The target is the ribonuclease P protein component from Tannerella.

Target sequence: MTTGETKNQLPKRERLYLKRDLERLFASGQSFIAYPLRVVYCSEPATDRAPGVAILASAPKRRVRHAVDRNRIKRLIREAYRTRKTPLTERCALHGRYLHIGFMYVGNDLPTHAAIEKAMHKAVSQILQKTT

Starting minibinder sequence: QSRAELIRRFLEAARSPEVQREYRAFLDDHDFDADAYGEGGDADDGDDESGERAEDDREVAARLAFLMFAEAYIDRLAQ

Co-folded model of the target and the binder:
């Protein structure tokens, strides 16, 4: 008889220590701080999909206690990105690349809209600089 | 210490159950959802490709989450 089984909420491929990809992840990934954001990114040839950019926004529970505030921070990040993404998406299209960017909020207090906008400007500029 | 040496130290530490628990706590702390990549649950009318694209997006999100954890861990080692 099958009974309910306690399972990890993450698929196996999302677990830490998948050795086969570790060297590729560090070779293809870059990280920096554009306070209050930590930014990570990786780029790869767009062989199986249209070139472009995808983002992930994150706000940790230990820094931002209430879910409504975490969701607001994620929305601020996405909106700041949306209004600044064009140079990245155009470069990816030109070179046939697919770029993934992670933004993690690392501030101690709720950010202002202006702080996120300024950080995003720095982040996009730095990604453009590092990928030339 | 060089970045290559810091990466090596992280990879050695990542074999331990303690670091694996740290990684899971990191995922829980950051509200990563393997089935809901960001807030991209718009009511787009997906075609036959939607399942394959959703799996690709989850794999990329997992790679980004792992890279975020690894870089934060490495920053601690460098301090």
């Amino acid at each position: 008889m099958t009974t309910g089984e306690t399972k990890n909420q993450l698929p196996k491929r999302e677990r830490l220590y998948l050795k086969r990809d570790l060297e590729r992840l560090f070779a293809s990934g870059q990280s920096f701080i554009a306070y209050p954001l930590r930014v990570v990114y990786c780029s790869e040839p767009a062989t199986d999909r249209a070139p472009g950019v995808a983002i992930l926004a994150s706000a940790p529970k230990r820094r931002v206690r209430h879910a409504v505030d975490r969701n607001r921070i994620k929305r601020l990040i996405r909106e700041a990105y949306r209004t600044r993404k064009t140079p990245l998406t155009e470069r990816c299209a030109l070179h046939g690349r697919y770029l993934h960017i992670g933004f993690m909020y690392v501030g101690n207090d709720l950010p202002t809209h202006a702080a996120i906008e300024k950080a995003m400007h720095k982040a996009v500029s730095q990604i453009l600089q590092k990928t030339t | 210490q060089s970045r290559a040496e810091l990466i090596r130290r992280f990879l050695e530490a990542a074999r331990s159950p303690e670091v694996q628990r740290e990684y899971r706590a990191f995922l829980d702390d950051h509200d990563f959802d393997a089935d809901a990549y960001g807030e991209g649950g718009d009511a787009d009318d997906g075609d036959d490709e939607s399942g394959e694209r959703a799996e690709d997006d989850r794999e990329v999100a997992a790679r980004l989450a792992f890279l975020m954890f690894a870089e934060a861990y490495i920053d601690r080692l460098a301090q």

Every structure and binding outcome described here comes from computation, not from experiment.

Variant 1 makes two replacements in the starting binder: Asp31 to Val in a loop and Val60 to Gln in helix 3. Asp31 lies against target Lys61 and forms a salt bridge with target Arg70, while Val60 touches target His100. With both introduced, predicted affinity holds about steady, so the start remains the running best. The new residues still meet target Lys61 and His100, but the salt bridge is lost, the binder shifts, and its Met68 leaves target Phe103.

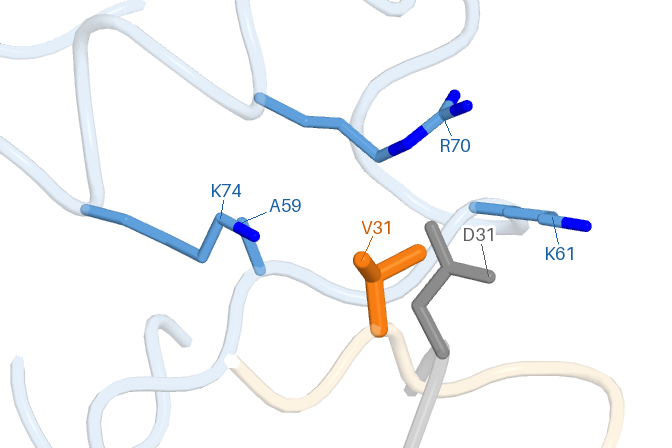
Binder Asp31 to Val, with the old side chain in gray, the new one in orange, and target Ala59, Lys61, Arg70 and Lys74 in blue. Dashes in these pictures mark polar contacts in a single prediction; the discussion ignores those that don't recur across predictions.

Variant 2 changes binder Asp31 to Val alone, again replacing the partner of target Lys61 and Arg70. The modelled complex stays about as strong as before, and the replacement is not kept. Val31 only grazes target Ser58 in a shifted pose. The salt bridge seems dispensable, perhaps because pairing these charges gains little over leaving them in water.

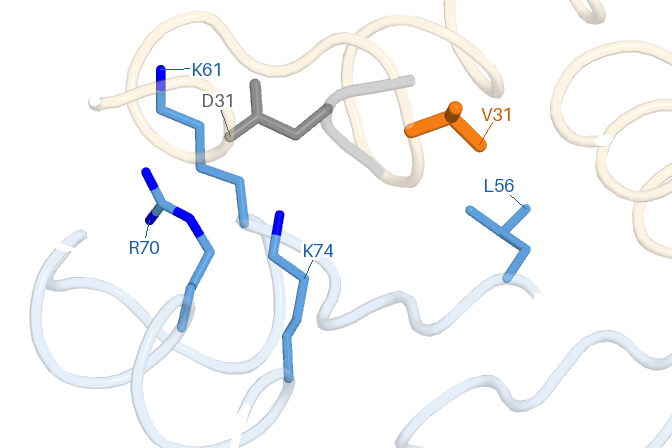
Binder Asp31 to Val beside target Leu56, Lys61, Arg70 and Lys74.

Variant 3 changes binder Asp29 to Glu in helix 2. Asp29 grips a target loop, touching Pro60, hydrogen bonding to the backbone of Lys61 and Arg62, and pairing with the charge of Arg62. All told, the variant is predicted to bind much the same, and Asp29 stays. The longer glutamate gives up the salt bridge but preserves the packing and the backbone-to-backbone bond with target Lys61, which may matter more.

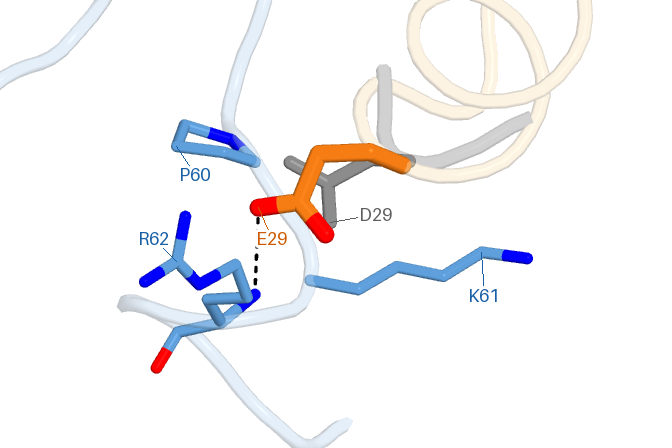
Binder Asp29 to Glu with target Pro60, Lys61 and Arg62.

Variant 4 changes binder Glu39 to Phe, at a loop position with no lasting hold on the target. Computationally, it binds comparably to the running best and is set aside. The binder settles a little differently, but the ring finds no stable partner, so the added hydrophobic surface probably goes unused.

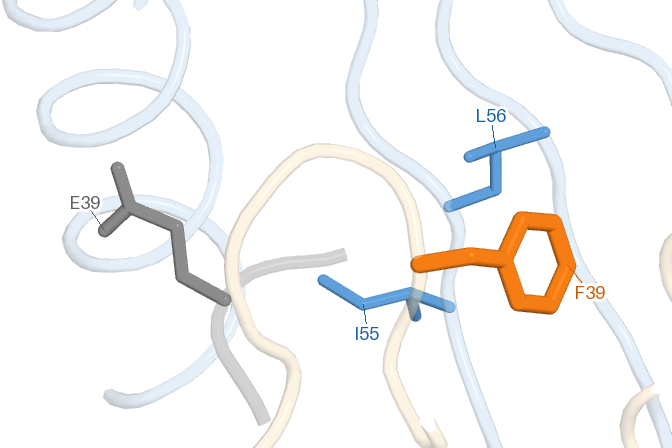
Binder Glu39 to Phe near target Ile55 and Leu56, with the old binder laid onto the new pose.

Variant 5 changes binder Phe26 to Ala in helix 2 and Arg63 to Lys in helix 3. The phenylalanine rests on target Met104, and the arginine forms a salt bridge with target Glu44. With these introduced, predicted affinity falls sharply, and neither is kept. The binder can no longer be placed reliably on the target. Removing the ring or shortening the reach of the positive charge could each be responsible, and their effects cannot be separated.

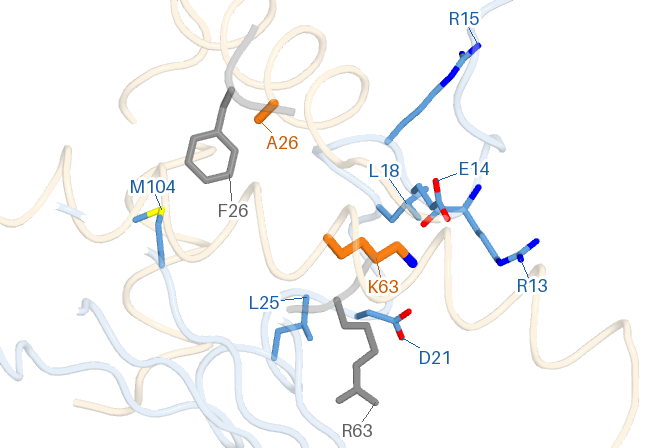
Binder Phe26 to Ala and Arg63 to Lys, laid onto the earlier pose, near target residues including Arg13, Glu14, Leu25 and Met104.

Variant 6 changes binder Asp56 to Tyr in helix 3, where the aspartate forms a salt bridge with target Arg49. Owing to this replacement, the modelled complex strengthens, and the variant becomes the running best. Tyr56 both presses against and hydrogen bonds to target Arg49 and Tyr98, although binder Asp29 loses its salt bridge with target Arg62. A broad ring with a polar tip probably suits these neighbours because it offers surface contact along with hydrogen bonding.

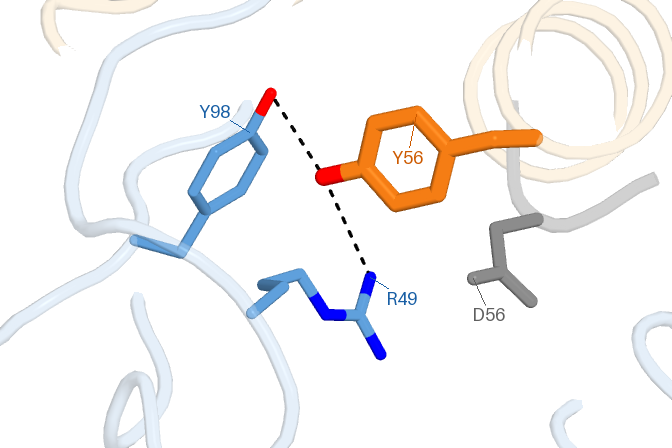
Binder Asp56 to Tyr with target Arg49 and Tyr98.

Variant 7 changes binder Leu67 to Val in helix 3, where the leucine sits against target Leu25 and Val40. Computationally, it binds less well than the running best, so Leu67 stays. Valine touches the same residues, and the contacts alone do not explain the loss. Being shorter and branched near the backbone, it may fill the space less snugly and support the helix less well.

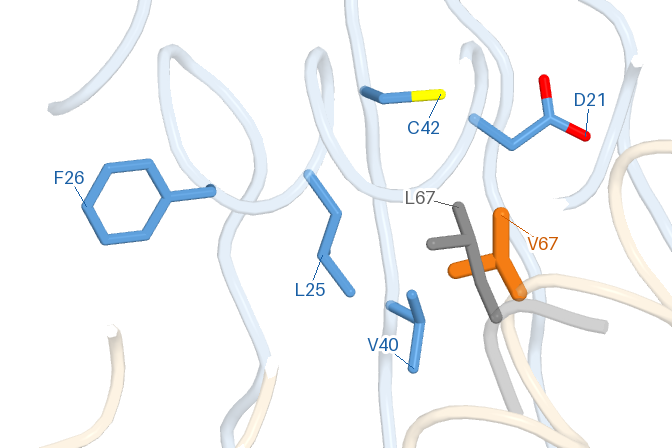
Binder Leu67 to Val among target Asp21, Leu25, Phe26, Val40 and Cys42.

Variant 8 changes binder Phe10 to Met in helix 1, where the ring meets target Phe26. Predicted affinity falls, and the replacement is dropped. Methionine makes no consistent contact with the target, and binder Met68 loses touch with target Phe103. A flexible chain appears to be a poor substitute for one aromatic ring against another.

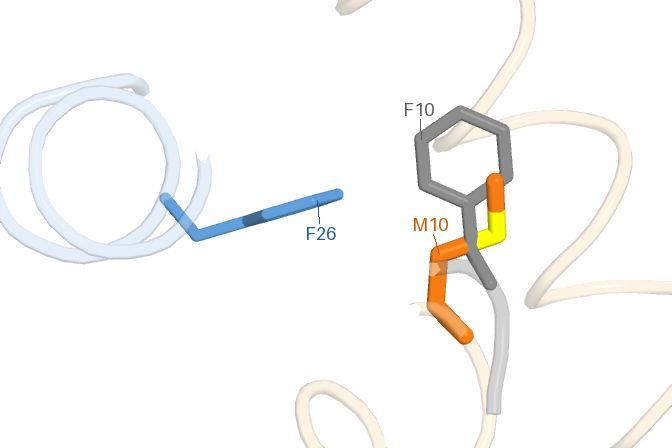
Binder Phe10 to Met beside target Phe26.

Variant 9 changes binder Leu67 to Thr, at the position touching target Leu25 and Val40. With threonine introduced, predicted affinity declines, and the running best is unchanged. Thr67 reaches target Val40 but not Leu25, the binder moves, and its Tyr37 picks up target Ala54. Like valine, threonine is probably too short, and its hydroxyl offers little to a hydrophobic patch.

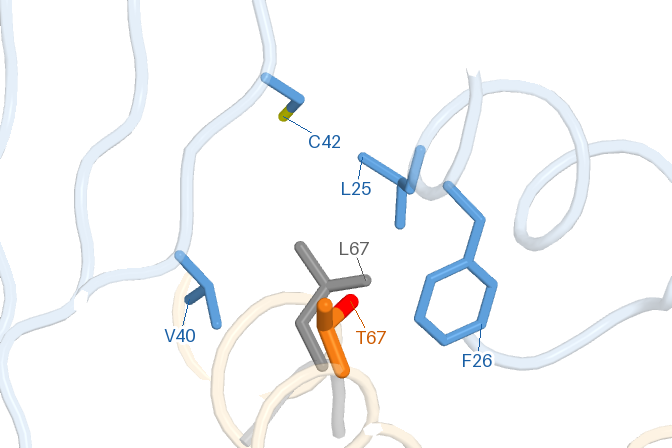
Binder Leu67 to Thr with target Leu25, Phe26, Val40 and Cys42.

Variant 10 changes binder Asp57 to Leu in helix 3, where the aspartate has no regular target partner. Owing to this replacement, the modelled complex strengthens, and Leu57 joins Tyr56 in the running best. The leucine only brushes target Ala54, while binder Asp29 regains its salt bridge with target Arg62. So light a contact hardly explains the gain; leucine may also help by favoring a helix more than aspartate does.

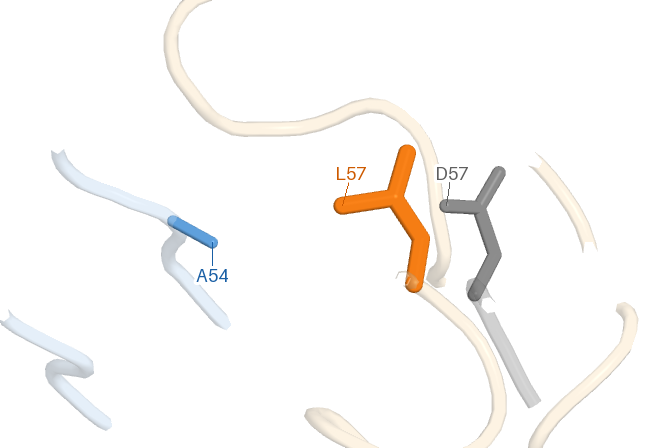
Binder Asp57 to Leu beside target Ala54.

Variant 11 changes binder Leu11 to Phe in helix 1, where the leucine leans on target Leu22. All told, the variant is expected to bind about as strongly, and Leu11 stays. The ring keeps target Leu22 and also reaches target Lys19. There seems to be room for a larger hydrophobic group here, but little reward for it.

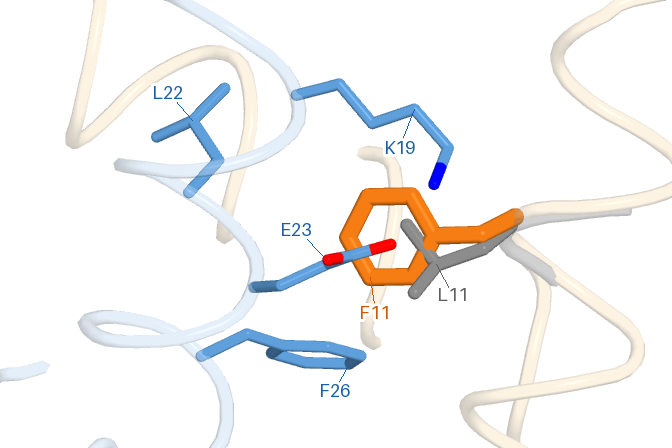
Binder Leu11 to Phe with target Lys19, Leu22, Glu23 and Phe26.

Variant 12 changes binder Phe10 to Arg in helix 1 and Leu27 to Ile in helix 2. Neither holds a persistent target contact in the running best. Computationally, the variant binds far less favorably and is discarded. No trustworthy bound arrangement emerges, so there are no new contacts to read. The loss with methionine in variant 8 casts suspicion on removing Phe10, but the isoleucine could also contribute.

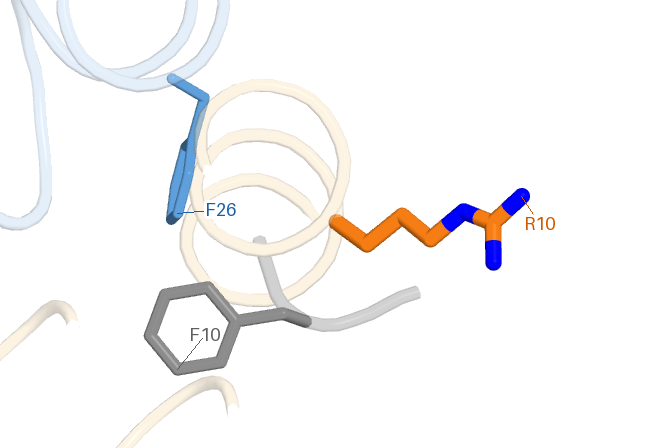
Binder Phe10 to Arg near target Phe26, with the variant laid onto the earlier pose.

Variant 13 changes binder Tyr56 back to Asp. In the running best, the tyrosine lies along target Arg49 and hydrogen bonds to target His100. With aspartate introduced, predicted affinity drops steeply, so Tyr56 stays. Asp56 finds no stable partner and the binder shifts, loosening the hold of its Asp29 on target Pro60 and Lys61 and parting its Phe66 from target Leu18. The tyrosine likely helps seat the whole binder.

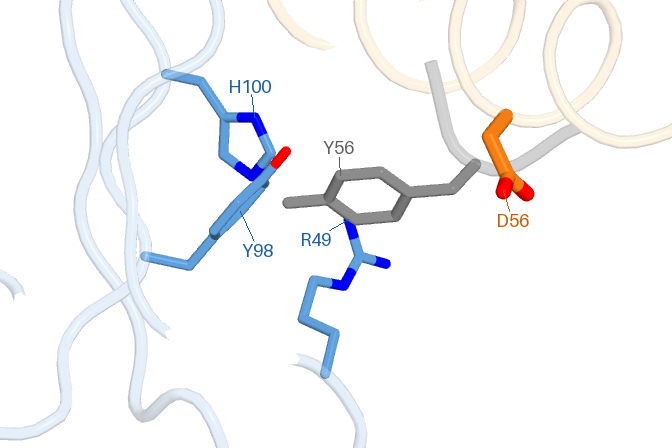
Binder Tyr56 to Asp with target Arg49, Tyr98 and His100.

Variant 14 changes binder Ala65 to Trp in helix 3, where the alanine just reaches target Leu56. Owing to this replacement, the modelled complex weakens greatly, and Ala65 is retained. Tryptophan covers target Leu56 and Ser58, but in the altered pose binder Phe32 loses both, and binder His30 loses a backbone hydrogen bond to that serine. The bulky ring apparently displaces contacts worth more than its own.

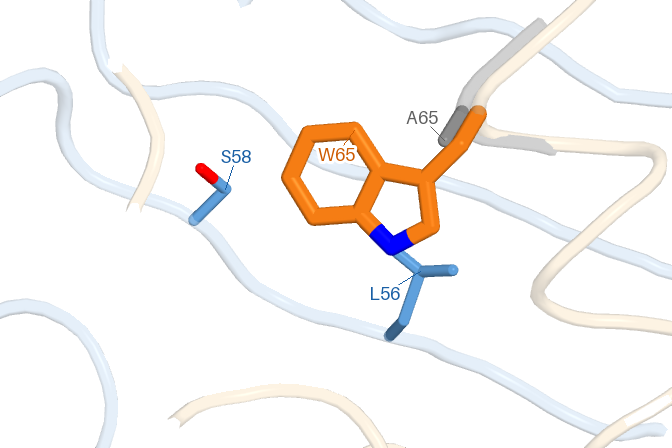
Binder Ala65 to Trp beside target Leu56 and Ser58.

Variant 15 changes binder Val60 to Leu, at the helix 3 contact with target His100. All told, predicted binding is little different, and Val60 stays. Leucine keeps target His100 and adds target Ala54; the binder loop also gains contacts, while binder His30 loses its backbone hydrogen bond to target Ser58. Together with the glutamine in variant 1, this suggests a tolerant position.

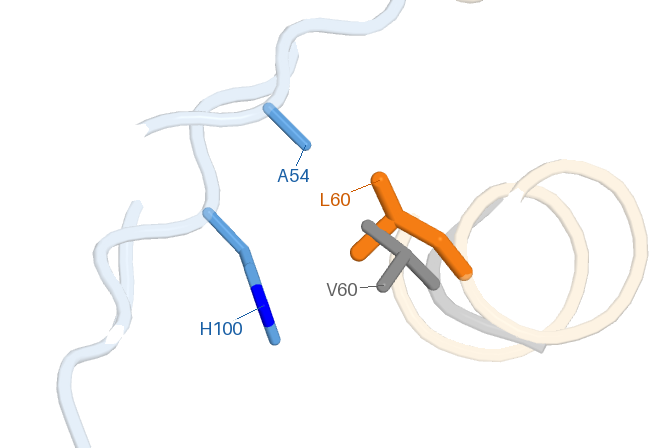
Binder Val60 to Leu with target Ala54 and His100.

Variant 16 changes binder Leu67 to Arg and Ala72 to Leu, both in helix 3. Leu67 contacts target Leu25, Val40 and Cys42, while Ala72 skims target Arg38. Computationally, the variant binds more favorably than the running best and takes its place, carrying both replacements forward. Arg67 lies across target Phe26 and Val40 and hydrogen bonds to the backbone of target Leu25 and Gly29, while Leu72 reaches target Met104. Either set of contacts could supply the gain, and this variant alone cannot tell which.

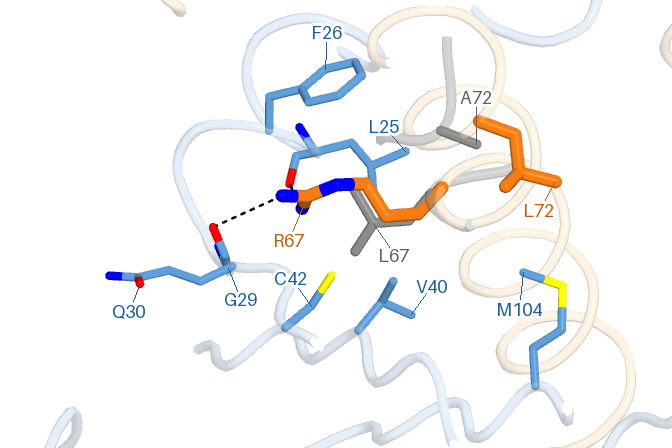
Binder Leu67 to Arg and Ala72 to Leu with target residues including Leu25, Phe26, Gly29, Val40 and Met104.

Variant 17 changes binder Leu64 to Lys in helix 3. The leucine nestles against the target's strands at Leu56, His100, Ile101 and Gly102. With lysine introduced, predicted affinity plunges, and Leu64 stays. The prediction yields no dependable placement for the binder. The likely cause is the cost of burying a charge on a largely nonpolar surface with no acidic partner.

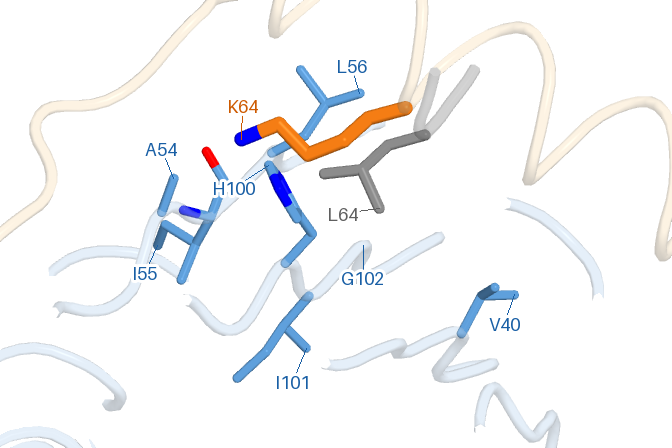
Binder Leu64 to Lys among target residues including Leu56, His100, Ile101 and Gly102.

Variant 18 changes binder Glu71 to Thr in helix 3, where the glutamate touches target Ser31 and forms a salt bridge with target Arg38. The modelled complex stays about as strong, and the replacement is not kept. Threonine makes only glancing contacts, and a few others lapse elsewhere, while binder Leu72 comes to rest on target Arg38. That may compensate, or the salt bridge may simply be worth little.

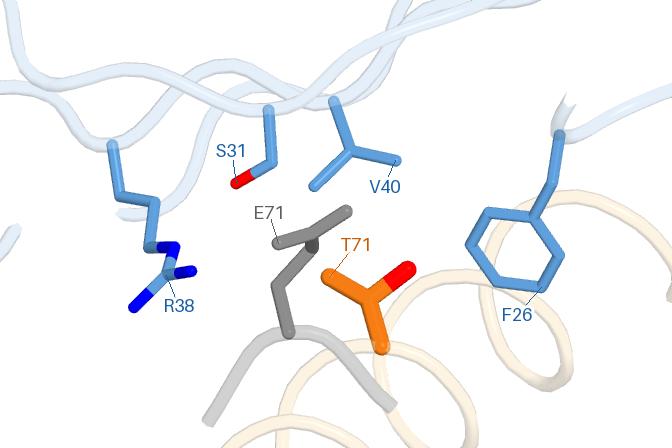
Binder Glu71 to Thr with target Phe26, Ser31, Arg38 and Val40.

Variant 19 changes binder Arg67 back to Leu while keeping Leu72. The arginine bonds to the backbone of target Leu25 and Gly29 and touches target Phe26 and Val40. All told, the variant is predicted to bind more strongly, and it becomes the running best. Leu67 fits against target Phe26, Val40, Tyr41 and Cys42, while binder Arg63 gains target Leu25 and binder Leu64 gains target Ile55. Hydrophobic fit appears to outweigh the arginine's hydrogen bonds. Because this design differs from variant 10 only by Leu72, the gain in variant 16 can now be traced to that residue.

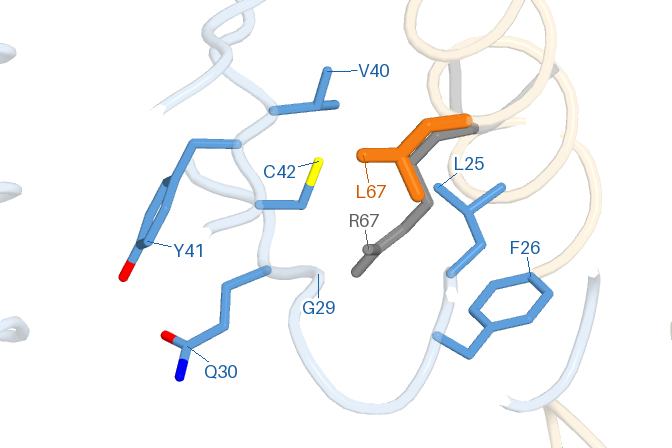
Binder Arg67 to Leu with target residues including Leu25, Phe26, Val40, Tyr41 and Cys42.

Variant 19 is the best design overall and is predicted to bind far more strongly than the start. It carries Asp56 to Tyr, Asp57 to Leu and Ala72 to Leu.

Final sequence: QSRAELIRRFLEAARSPEVQREYRAFLDDHDFDADAYGEGGDADDGDDESGERAEYLREVAARLAFLMFAELYIDRLAQ

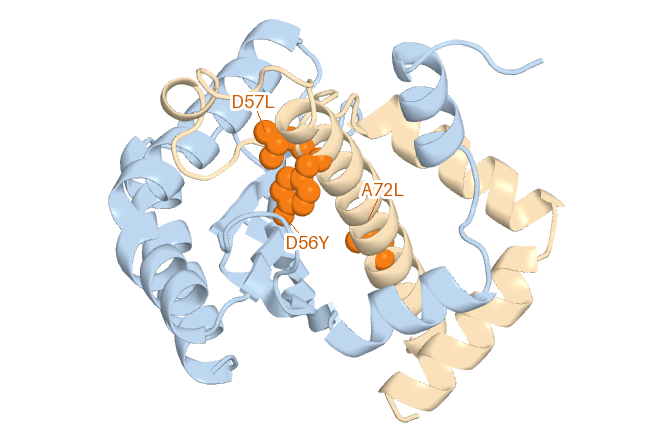
The whole final complex, with the target in pale blue, the binder in pale orange, and side chains that differ from the start as orange spheres.

The predictions favor a binder whose helix 3 lays a hydrophobic face across the target's strands. Binder Leu64 sits on target Leu56 and His100 to Gly102, with binder Met68 alongside and Leu72 extending the face over target Met104. At binder position 67, leucine suits the patch around target Val40 better than valine, threonine or arginine. Binder position 56 favors tyrosine, which combines packing on target Arg49 with hydrogen bonding, and position 57 favors leucine over aspartate. Beyond that helix, the models favor keeping the ring of binder Phe10 near target Phe26, while binder Asp29, His30 and Phe32 hold the target stretch from Leu56 to Arg62.

The changes to avoid in the binder are a buried charge at 64, a bulky ring at 65, short branched side chains at 67 and aspartate at 56. Binder Phe26 and Arg63 are safest left alone, since replacing them together is predicted to be very costly. Salt bridges from binder positions 29, 31 and 71 can each be given up at little predicted cost, and larger hydrophobic residues at 11, 39 and 60 bring no clear gain. Added bulk is favored where it extends the helix 3 face without crowding out existing contacts.